# Mutations in an antibody Fv directed at a YqaI-like protein

A helical glutamate, held by backbone groups of the antibody, was the most distinctive residue of the site on this YqaI-like protein from Bacillaceae. All structures and outcomes here came from computer prediction, and none was measured in an assay.

Target sequence: MRDHPVIEQINRTGFPNMISQPVHAGIDYFGSEILAGDEIVIDENTGEVVLKENLEDYLVEVYEFRFTTAE

Starting Fv: VH: QVQLQESGPGLVKPSETLSLTCTVSGYSISSGGLRGWIRQPPGKGLEWIGSIFARGRTNYNPSLKTRVTISVDTSKNQFSLKLSSVTAADTAVYYCARNPLVPLDSGLVRPTNGFIWGQGTMVTVSS VL: QSALTQPPSASGSPGQSVTISCTGTSSDPRFFERVSWYQQHPGKAPKLMIYEVSKRASGVPDRFSGSKSGNTASLTVSGLQAEDEADYYCSSRDQGPRFVFGGGTKLTVL

Here is the predicted structure of the unmutated complex.
């Protein structure tokens, strides 16, 4: 009954659909949906969560970072 | 000090598009933060319409989302609201607003949750 | 999902203290860390008084204070003055930047 490989695979692959019900931590700072397995960044100073793909936008919006090319 | 000024027609006919512009002036050391629109029907409470981040991402009140477009023109320090297919229920004072900027311990500033408001402009939807 | 409820009215005499409550629900554990308070005189725009629960906006007198406990945020106005007579709104941001306002409280100075 206890199949460790099957249980281990479920635990390792995550539970995106089961965890996301009714999970408010499933929405990032910009309103983008966060799914299991998505890479996220947590700003420990503010407690805000963003998708890693949205990190540059977050740095611009909250910390006034400017992304540019060296001369 | 940051100031916000709404502009646009005060009278709009039913089924047409309400169009407002907000001009921001004063000291700003950042292009970041939210700009937004909030409305208040006469004698009633405040209703958030939607917001736009400096880099163009929008979030709209679900009850209005099919009719709302918010856009920004950073070169003119302006942002706008378009609300299509208006009815008498859209009669309200419309406020533009943005996140307040508050100090960090370092002396730099950051946006916080909340709003600094413009004066508001009354928009009446009537034949 | 999230909602904020305020008493429709509050009152006090000059020099007294009045507390206005803002109670709500949200699945976001940081929802009540983002509470702000606004004062609105008749015919005027709302003015930010308190942000991040308890921090005073620039130029706001220290007789205005904010706090929270559990799912309730509170605005306390001490040393009431006639010009404090206004509507007061609480607000917060839910996760996924959806903003919510309380229904407002009319403060009367007797």
């Amino acid at each position: 009954m206890r199949d460790h490989p099957v249980i281990e695979q479920i635990n390792r692959t995550g539970f995106p659909n089961m965890i996301s019900q009714p999970v408010h931590a499933g929405i990032d700072y910009f309103g983008s949906e966060i799914l299991a397995g998505d890479e996220i960044v947590i700003d420990e100073n503010t407690g805000e969560v963003v998708l890693k793909e949205n990190l540059e936008d977050y740095l611009v919006e909250v910390y006034e970072f400017r992304f540019t090319t060296a001369e | 000090q940051v100031q916000l000024q709404e502009s646009g027609p005060g009278l709009v006919k039913p089924s047409e598009t309400l169009s407002l512009t907000c001009t921001v002036s004063g000291y700003s050391i950042s292009s970041g933060g939210l700009r937004g629109w909030i409305r208040q029907p006469p004698g009633k409470g405040l209703e958030w319409i939607g917001s736009i981040f400096a880099r163009g991402r929008t979030n709209y009140n679900p009850s209005l989302k099919t009719r709302v477009t918010i856009s920004v023109d950073t070169s003119k320090n302006q942002f706008s609201l378009k609300l299509s297919s208006v009815t008498a229920a859209d009669t309200a004072v419309y406020y533009c607003a943005r996140n307040p900027l508050v100090p960090l311990d370092s002396g730099l500033v950051r946006p916080t949750n909340g709003f600094i408001w413009g004066q508001g402009t009354m928009v009446t939807v009537s034949s | 999902q999230s909602a904020l409820t305020q008493p429709p009215s509050a009152s006090g005499s000059p020099g007294q203290s009045v507390t206005i409550s803002c109670t709500g629900t949200s699945s976001d554990p940081r929802f009540f860390e983002r509470v702000s308070w606004y004062q609105q005189h008749p015919g005027k725009a709302p003015k930010l008084m308190i942000y991040e629960v308890s921090k005073r906006a620039s130029g706001v007198p220290d007789r205005f204070s904010g706090s929270k406990s559990g799912n309730t945020a509170s605005l306390t106005v001490s040393g009431l003055q006639a010009e404090d007579e206004a509507d007061y709104y609480c607000s917060s941001r839910d996760q996924g930047p959806r903003f919510v306002f309380g229904g407002g409280t009319k403060l009367t100075v007797l």

Binder residues carry the prefix HC (heavy chain) or LC (light chain) and are numbered sequentially along each chain, not by an antibody scheme. Unprefixed residues belong to the target.

In the starting model, that glutamate, E61, was hydrogen-bonded to the backbones of HC G33, HC A54 and HC R55. Nearby lay the acidic D57 and E48 and a loop bearing the aromatic Y29 and F30. Each step mutated the working design, the best one up to that point, and was compared with it.

## Step 1: HC L101R and HC L104F

Both mutations replaced CDR-H3 leucines that had no steady contact with the target. The modelled interaction became much stronger, and this variant became the working design.

HC R101 formed a salt bridge with E64 and hydrogen-bonded to the backbone of E61 and V62, while HC F104 rested against N45, T46 and Y63. A long cation suits an acidic helix, and a ring offers broad contact beside a tyrosine. Both may have helped, but their shares could not be separated.

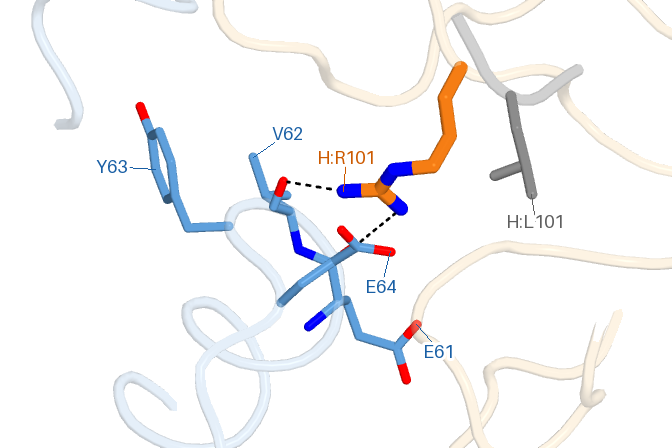
HC L101R beside target E61, V62, Y63 and E64, with the old side chain in gray, the new one in orange and target residues in blue. Each close-up shows one of several predicted models, with close polar atoms joined by dashes; the description keeps to bonds found in a majority of the models.

## Step 2: HC F104G and LC P97A

HC F104 had lain against N45, T46 and Y63, and LC P97, in CDR-L3, against F30. With glycine and alanine in their places, the modelled interaction weakened, and the variant was dropped.

The glycine made no steady contact, and the alanine only grazed Y29. New polar contacts, including a salt bridge from HC R55 to E56, apparently did not make up for the lost nonpolar surface.

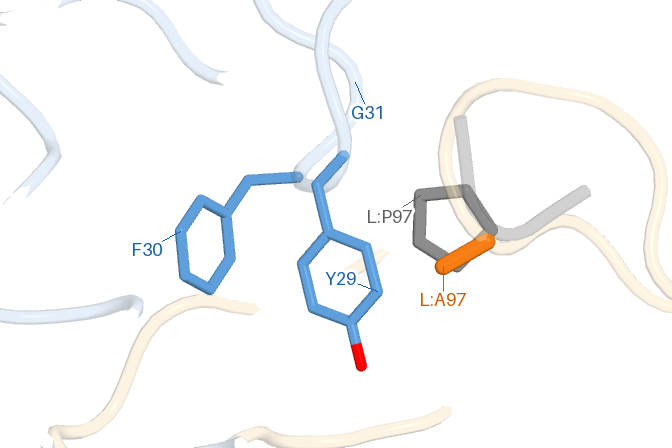
LC P97A with target Y29, F30 and G31.

## Step 3: HC R101T and HC F104N

Small polar residues replaced HC R101, which had engaged E64 and the backbone of E61 and V62, and HC F104, the neighbor of N45, T46 and Y63. The result was a weaker modelled interaction, so neither mutation was kept.

The threonine just reached E64, the asparagine just reached N45, and LC P97 left F30. The shorter, neutral side chains probably lacked the reach and charge to hold this edge of the site.

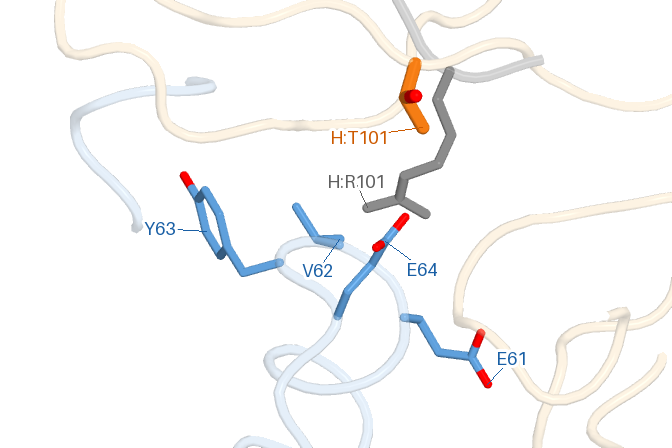
HC R101T with target E61, V62, Y63 and E64.

## Step 4: HC R55S and HC N59D

In CDR-H2, HC R55 had paired with D57, leaned on V60 and bonded to E61 through its backbone. HC N59 had hydrogen-bonded to the backbone of F30. Mutating both left the modelled interaction much weaker, and the pair was discarded.

The variant could not be placed reliably on the target. Removing a positive charge while adding a negative one plausibly clashed with this acidic surface.

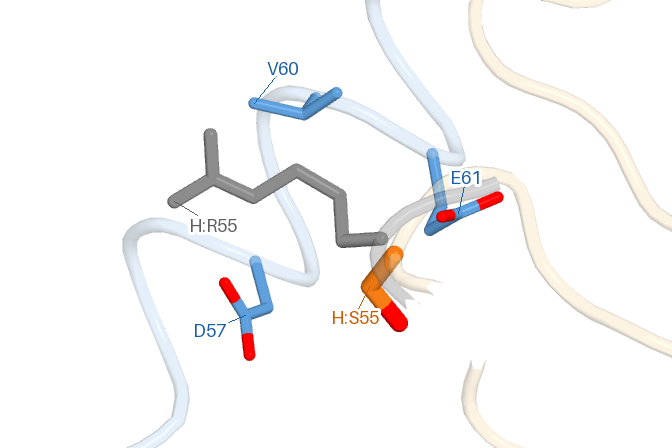
HC R55S with target D57, V60 and E61.

## Step 5: LC R93S

Serine replaced LC R93, the CDR-L3 arginine that formed a salt bridge with E48. This single change greatly weakened the modelled interaction and was not retained.

No dependable binding pose emerged. Serine is too short and uncharged to reproduce the ion pair, which suggested that this arginine anchored the light chain.

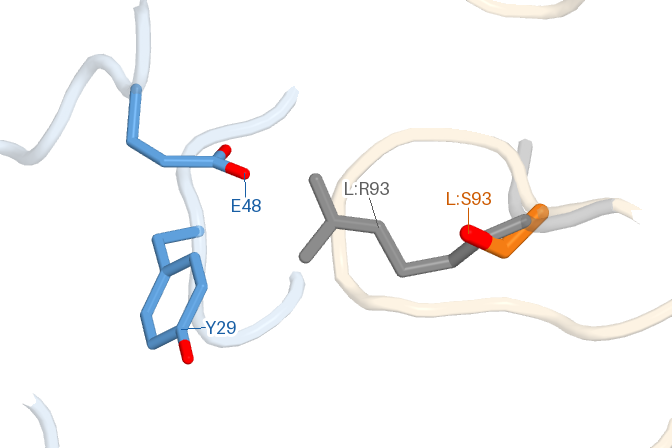
LC R93S near target Y29 and E48, with the variant laid onto the earlier design's pose.

## Step 6: LC Q95L

LC Q95, which only brushed I27 in the working design, became leucine. The modelled interaction was essentially unchanged, so the glutamine stayed.

The leucine made fuller contact with I27, a natural hydrophobic partner, and LC R30 gained a salt bridge with E48. However, LC D28 left A25 and HC R55 lost its backbone bond to E61, so gains and losses may have cancelled.

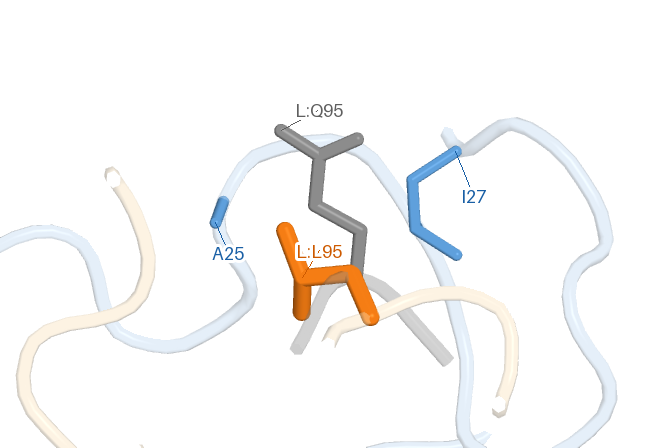
LC Q95L with target A25 and I27.

## Step 7: HC R55N

HC R55, in contact with D57, V60 and E61, was mutated alone to asparagine. The modelled interaction came out far weaker, and the arginine remained.

The prediction gave no trustworthy arrangement of the complex. Asparagine can form hydrogen bonds, but it probably lacked the charge to pair with D57 and the length to cover V60.

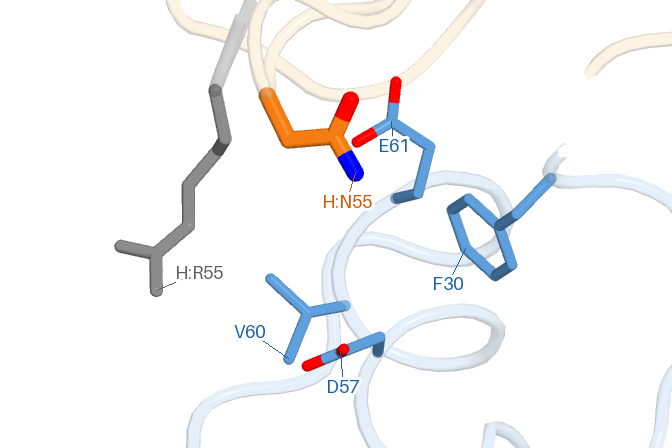
HC R55N with target F30, D57, V60 and E61.

## Step 8: HC F53K and LC P29A

The CDR-H2 ring of HC F53 had nestled against Y29, F30 and E61, whereas LC P29, in CDR-L1, had only skimmed P22. Lysine and alanine at these positions gave a much weaker modelled interaction and were set aside.

The binding mode became uncertain. Loss of the ring was the likelier cause, given its broader contacts, although the proline may have helped shape its own loop.

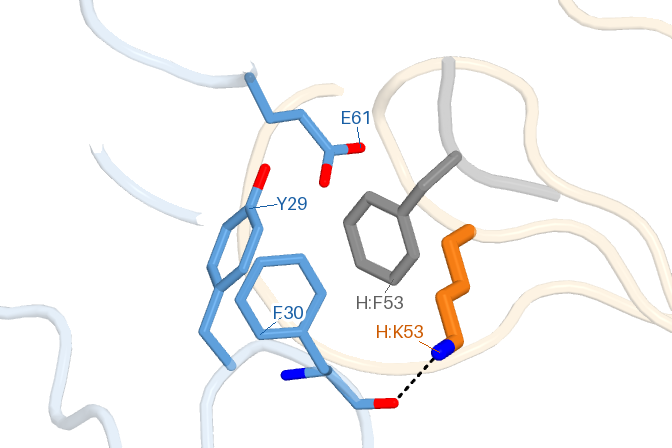
HC F53K with target Y29, F30 and E61.

## Step 9: HC F53M and LC D28I

Methionine replaced HC F53 beside Y29, F30 and E61, and isoleucine replaced LC D28, which had touched A25. The modelled interaction weakened sharply, and the working design stood.

Here too the complex could not be modelled with confidence. Methionine is hydrophobic but has no flat face to offer aromatic neighbors. That may have mattered, though the light-chain mutation could also have been responsible.

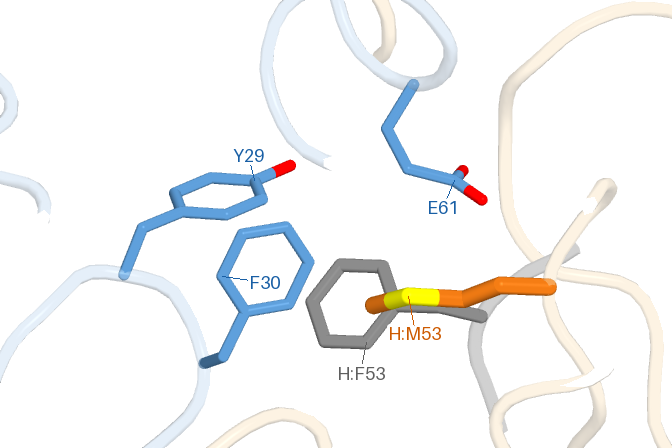
HC F53M with target Y29, F30 and E61.

## Step 10: HC P111M

HC P111, a CDR-H3 proline lying against V62, became methionine. The modelled interaction grew stronger, and the mutation joined HC L101R and HC L104F in the working design.

The methionine kept the contact with V62 and added a hydrogen bond between their backbones. Proline has no amide hydrogen and restricts the chain, so the gain may have come from the backbone as much as from the side chain. HC Y27 also bonded to E64 and HC R110 to N45, while HC N59 released F30.

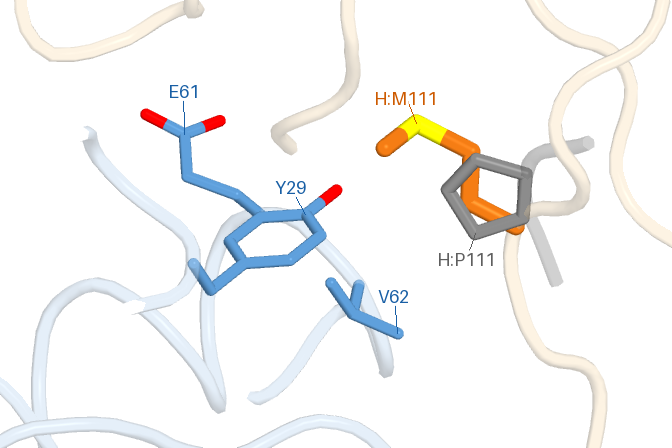
HC P111M with target Y29, E61 and V62.

## Step 11: HC S106G and LC Q95L

HC S106, in CDR-H3, had no lasting target contact, and LC Q95 now lay against A25 and I27. Changing them to glycine and leucine left the modelled interaction about level, and neither was adopted.

The glycine stayed clear of the target, and the leucine touched I27 but not A25. As in step 6, a more hydrophobic residue there brought no evident benefit.

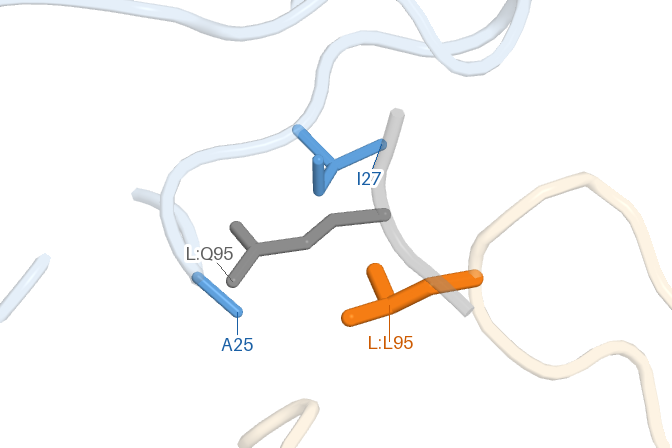
LC Q95L with target A25 and I27.

## Step 12: HC R55S and HC P100E

Serine replaced HC R55, the partner of D57, V60 and E61, and glutamate replaced HC P100, which had no steady contact. A weaker modelled interaction followed, and the variant was not carried forward.

The serine barely reached D57, and the glutamate found no partner. The bonds from HC Y27 to E64 and from HC R101 to the E61 backbone also disappeared. Loss of the D57 salt bridge could explain this result along with steps 4 and 7, although the added acid may have contributed.

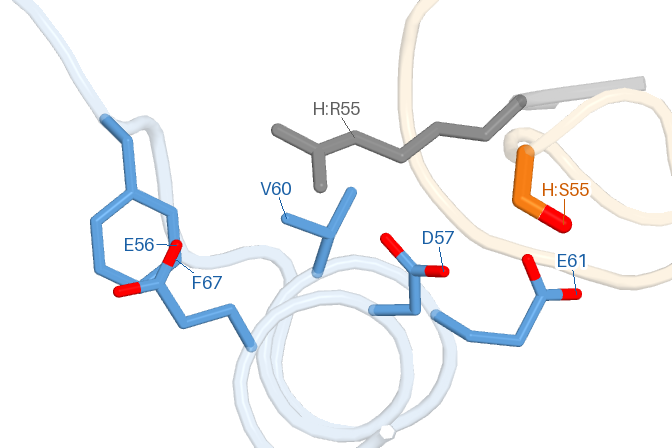
HC R55S with target E56, D57, V60, E61 and F67.

## Step 13: HC N113G

Glycine replaced HC N113, a CDR-H3 residue with no stable contact to the target. The modelled interaction became far weaker, so the asparagine was retained.

The glycine made no contact either, leaving no direct explanation. Elsewhere, HC G33 and HC R55 lost backbone bonds to E61, and HC Y27 lost E64. The asparagine may have supported the loop's shape, which a flexible glycine would do less well.

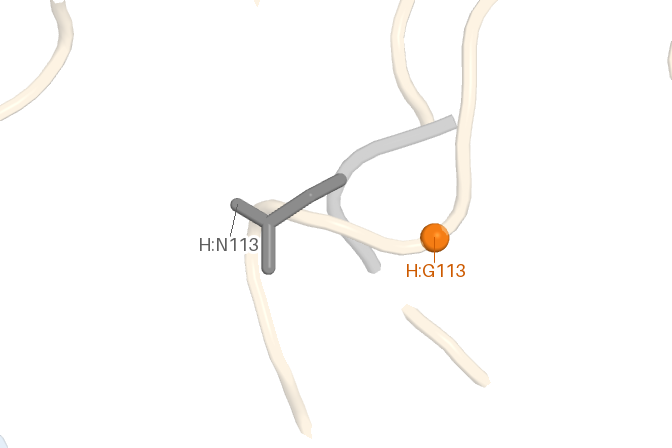
Close-up of HC N113G, with the old binder laid onto the new pose and no target residue near enough to draw.

## Step 14: HC S106G

HC S106, which did not steadily touch the target, was changed to glycine on its own. There was no appreciable change in the modelled interaction, and the serine stayed.

The glycine also made no contact, and LC Q95 slipped off I27. This position apparently depended little on its side chain.

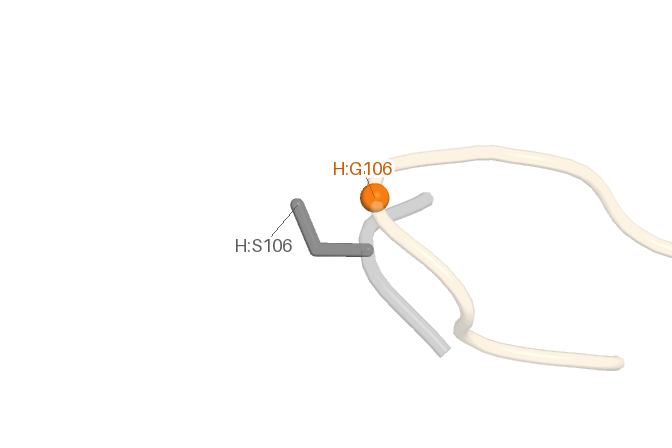
Close-up of HC S106G, with no target residue near enough to draw.

## Step 15: HC F53R

Arginine alone replaced HC F53, which had contacted Y29, F30 and E61. This made the modelled interaction weaker, and the phenylalanine was kept.

The arginine stayed against F30 and formed a salt bridge with E61, but it lost Y29. HC G33 and HC A54 also lost backbone bonds to E61. The new ion pair thus seemed a poor trade for the ring and the bonds around it.

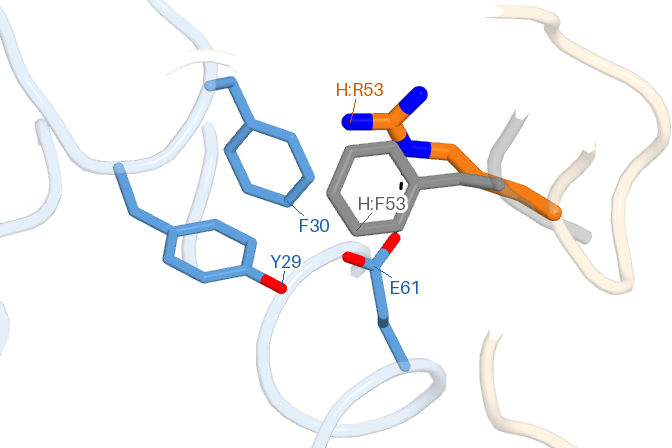
HC F53R with target Y29, F30 and E61.

## Step 16: HC G33N and LC R93L

HC G33, in CDR-H1, had held E61 through its backbone, while LC R93 had lain against Y29 and paired with E48. With asparagine and leucine there, the modelled interaction was much weaker, and both were rejected.

No reliable pose was found. Leucine, like the serine of step 5, cannot pair with E48, which might suffice to explain the loss. A side chain at HC 33 may also have crowded E61, but this was not tested alone.

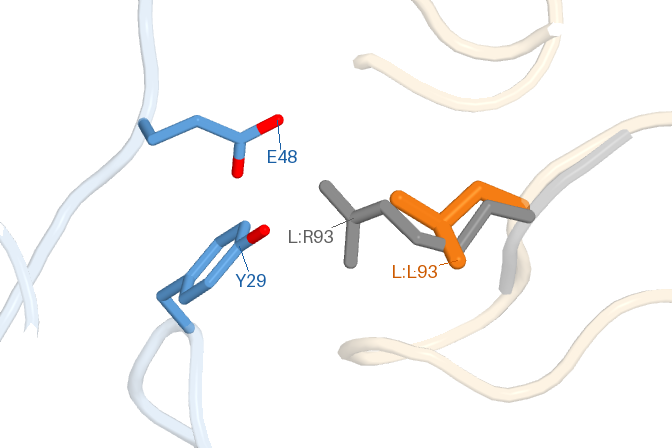
LC R93L near target Y29 and E48, with the variant laid onto the earlier design's pose.

## Step 17: HC M111P and LC Q95Y

HC M111, which had touched V62 and bonded to its backbone, reverted to proline, and LC Q95, against A25 and I27, became tyrosine. The modelled interaction weakened greatly, and the working design was left as it was.

The proline still touched V62 but lost the hydrogen bond, and the tyrosine contacted the same residues as the glutamine. HC G33 and HC R55 lost bonds to E61, and HC Y27 lost E64. Undoing step 10 probably explained part of the loss, and the bulky tyrosine may have added to it.

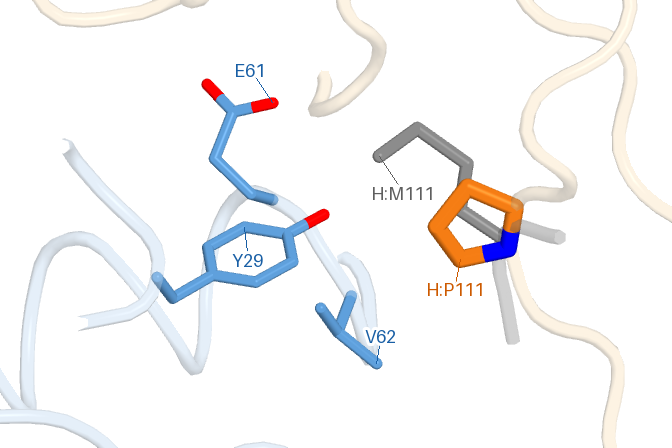
HC M111P with target Y29, E61 and V62.

## Final design

The best design overall carried HC L101R, HC L104F and HC P111M. Its modelled interaction was much stronger than that of the starting Fv, although the interface was predicted with only moderate confidence.

Final Fv: VH: QVQLQESGPGLVKPSETLSLTCTVSGYSISSGGLRGWIRQPPGKGLEWIGSIFARGRTNYNPSLKTRVTISVDTSKNQFSLKLSSVTAADTAVYYCARNPRVPFDSGLVRMTNGFIWGQGTMVTVSS VL: QSALTQPPSASGSPGQSVTISCTGTSSDPRFFERVSWYQQHPGKAPKLMIYEVSKRASGVPDRFSGSKSGNTASLTVSGLQAEDEADYYCSSRDQGPRFVFGGGTKLTVL

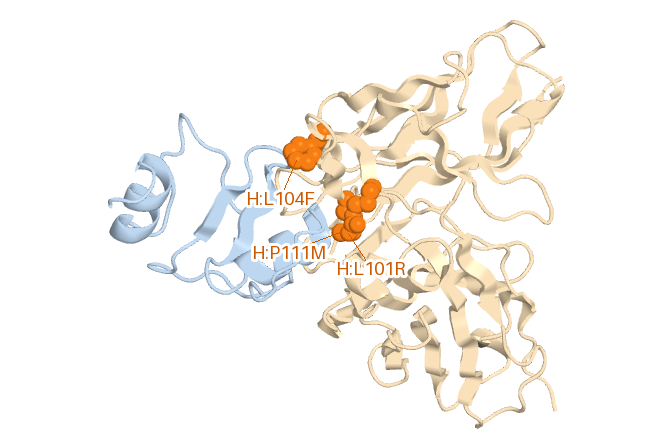
The whole final complex, with the target in pale blue, the binder in pale orange and side chains that differ from the start as orange spheres.

## What the predictions favored for this target

The predictions favored long, positive side chains facing the target's acids: HC R55 at D57, LC R93 at E48 and HC R101 at E64. HC R57 and LC R34 also paired with D57 and E48 but were never mutated. E61 was held mainly by the backbones of HC G33, HC A54 and HC R55, and a salt bridge to it from HC 53 was no substitute.

The models also preferred aromatic rings at HC 53, against Y29 and F30, and at HC 104, against N45 and Y63, although the latter was never tested alone. At HC 111 they favored methionine, which both touched V62 and bonded to its backbone. Leucine at LC 95 and glycine at HC 106 were tolerated without predicted gain.

The changes to avoid, by these predictions, were neutral replacements for the charge-paired arginines, loss of the rings, proline at HC 111 and glycine at HC 113, a position that mattered without any steady contact with the target.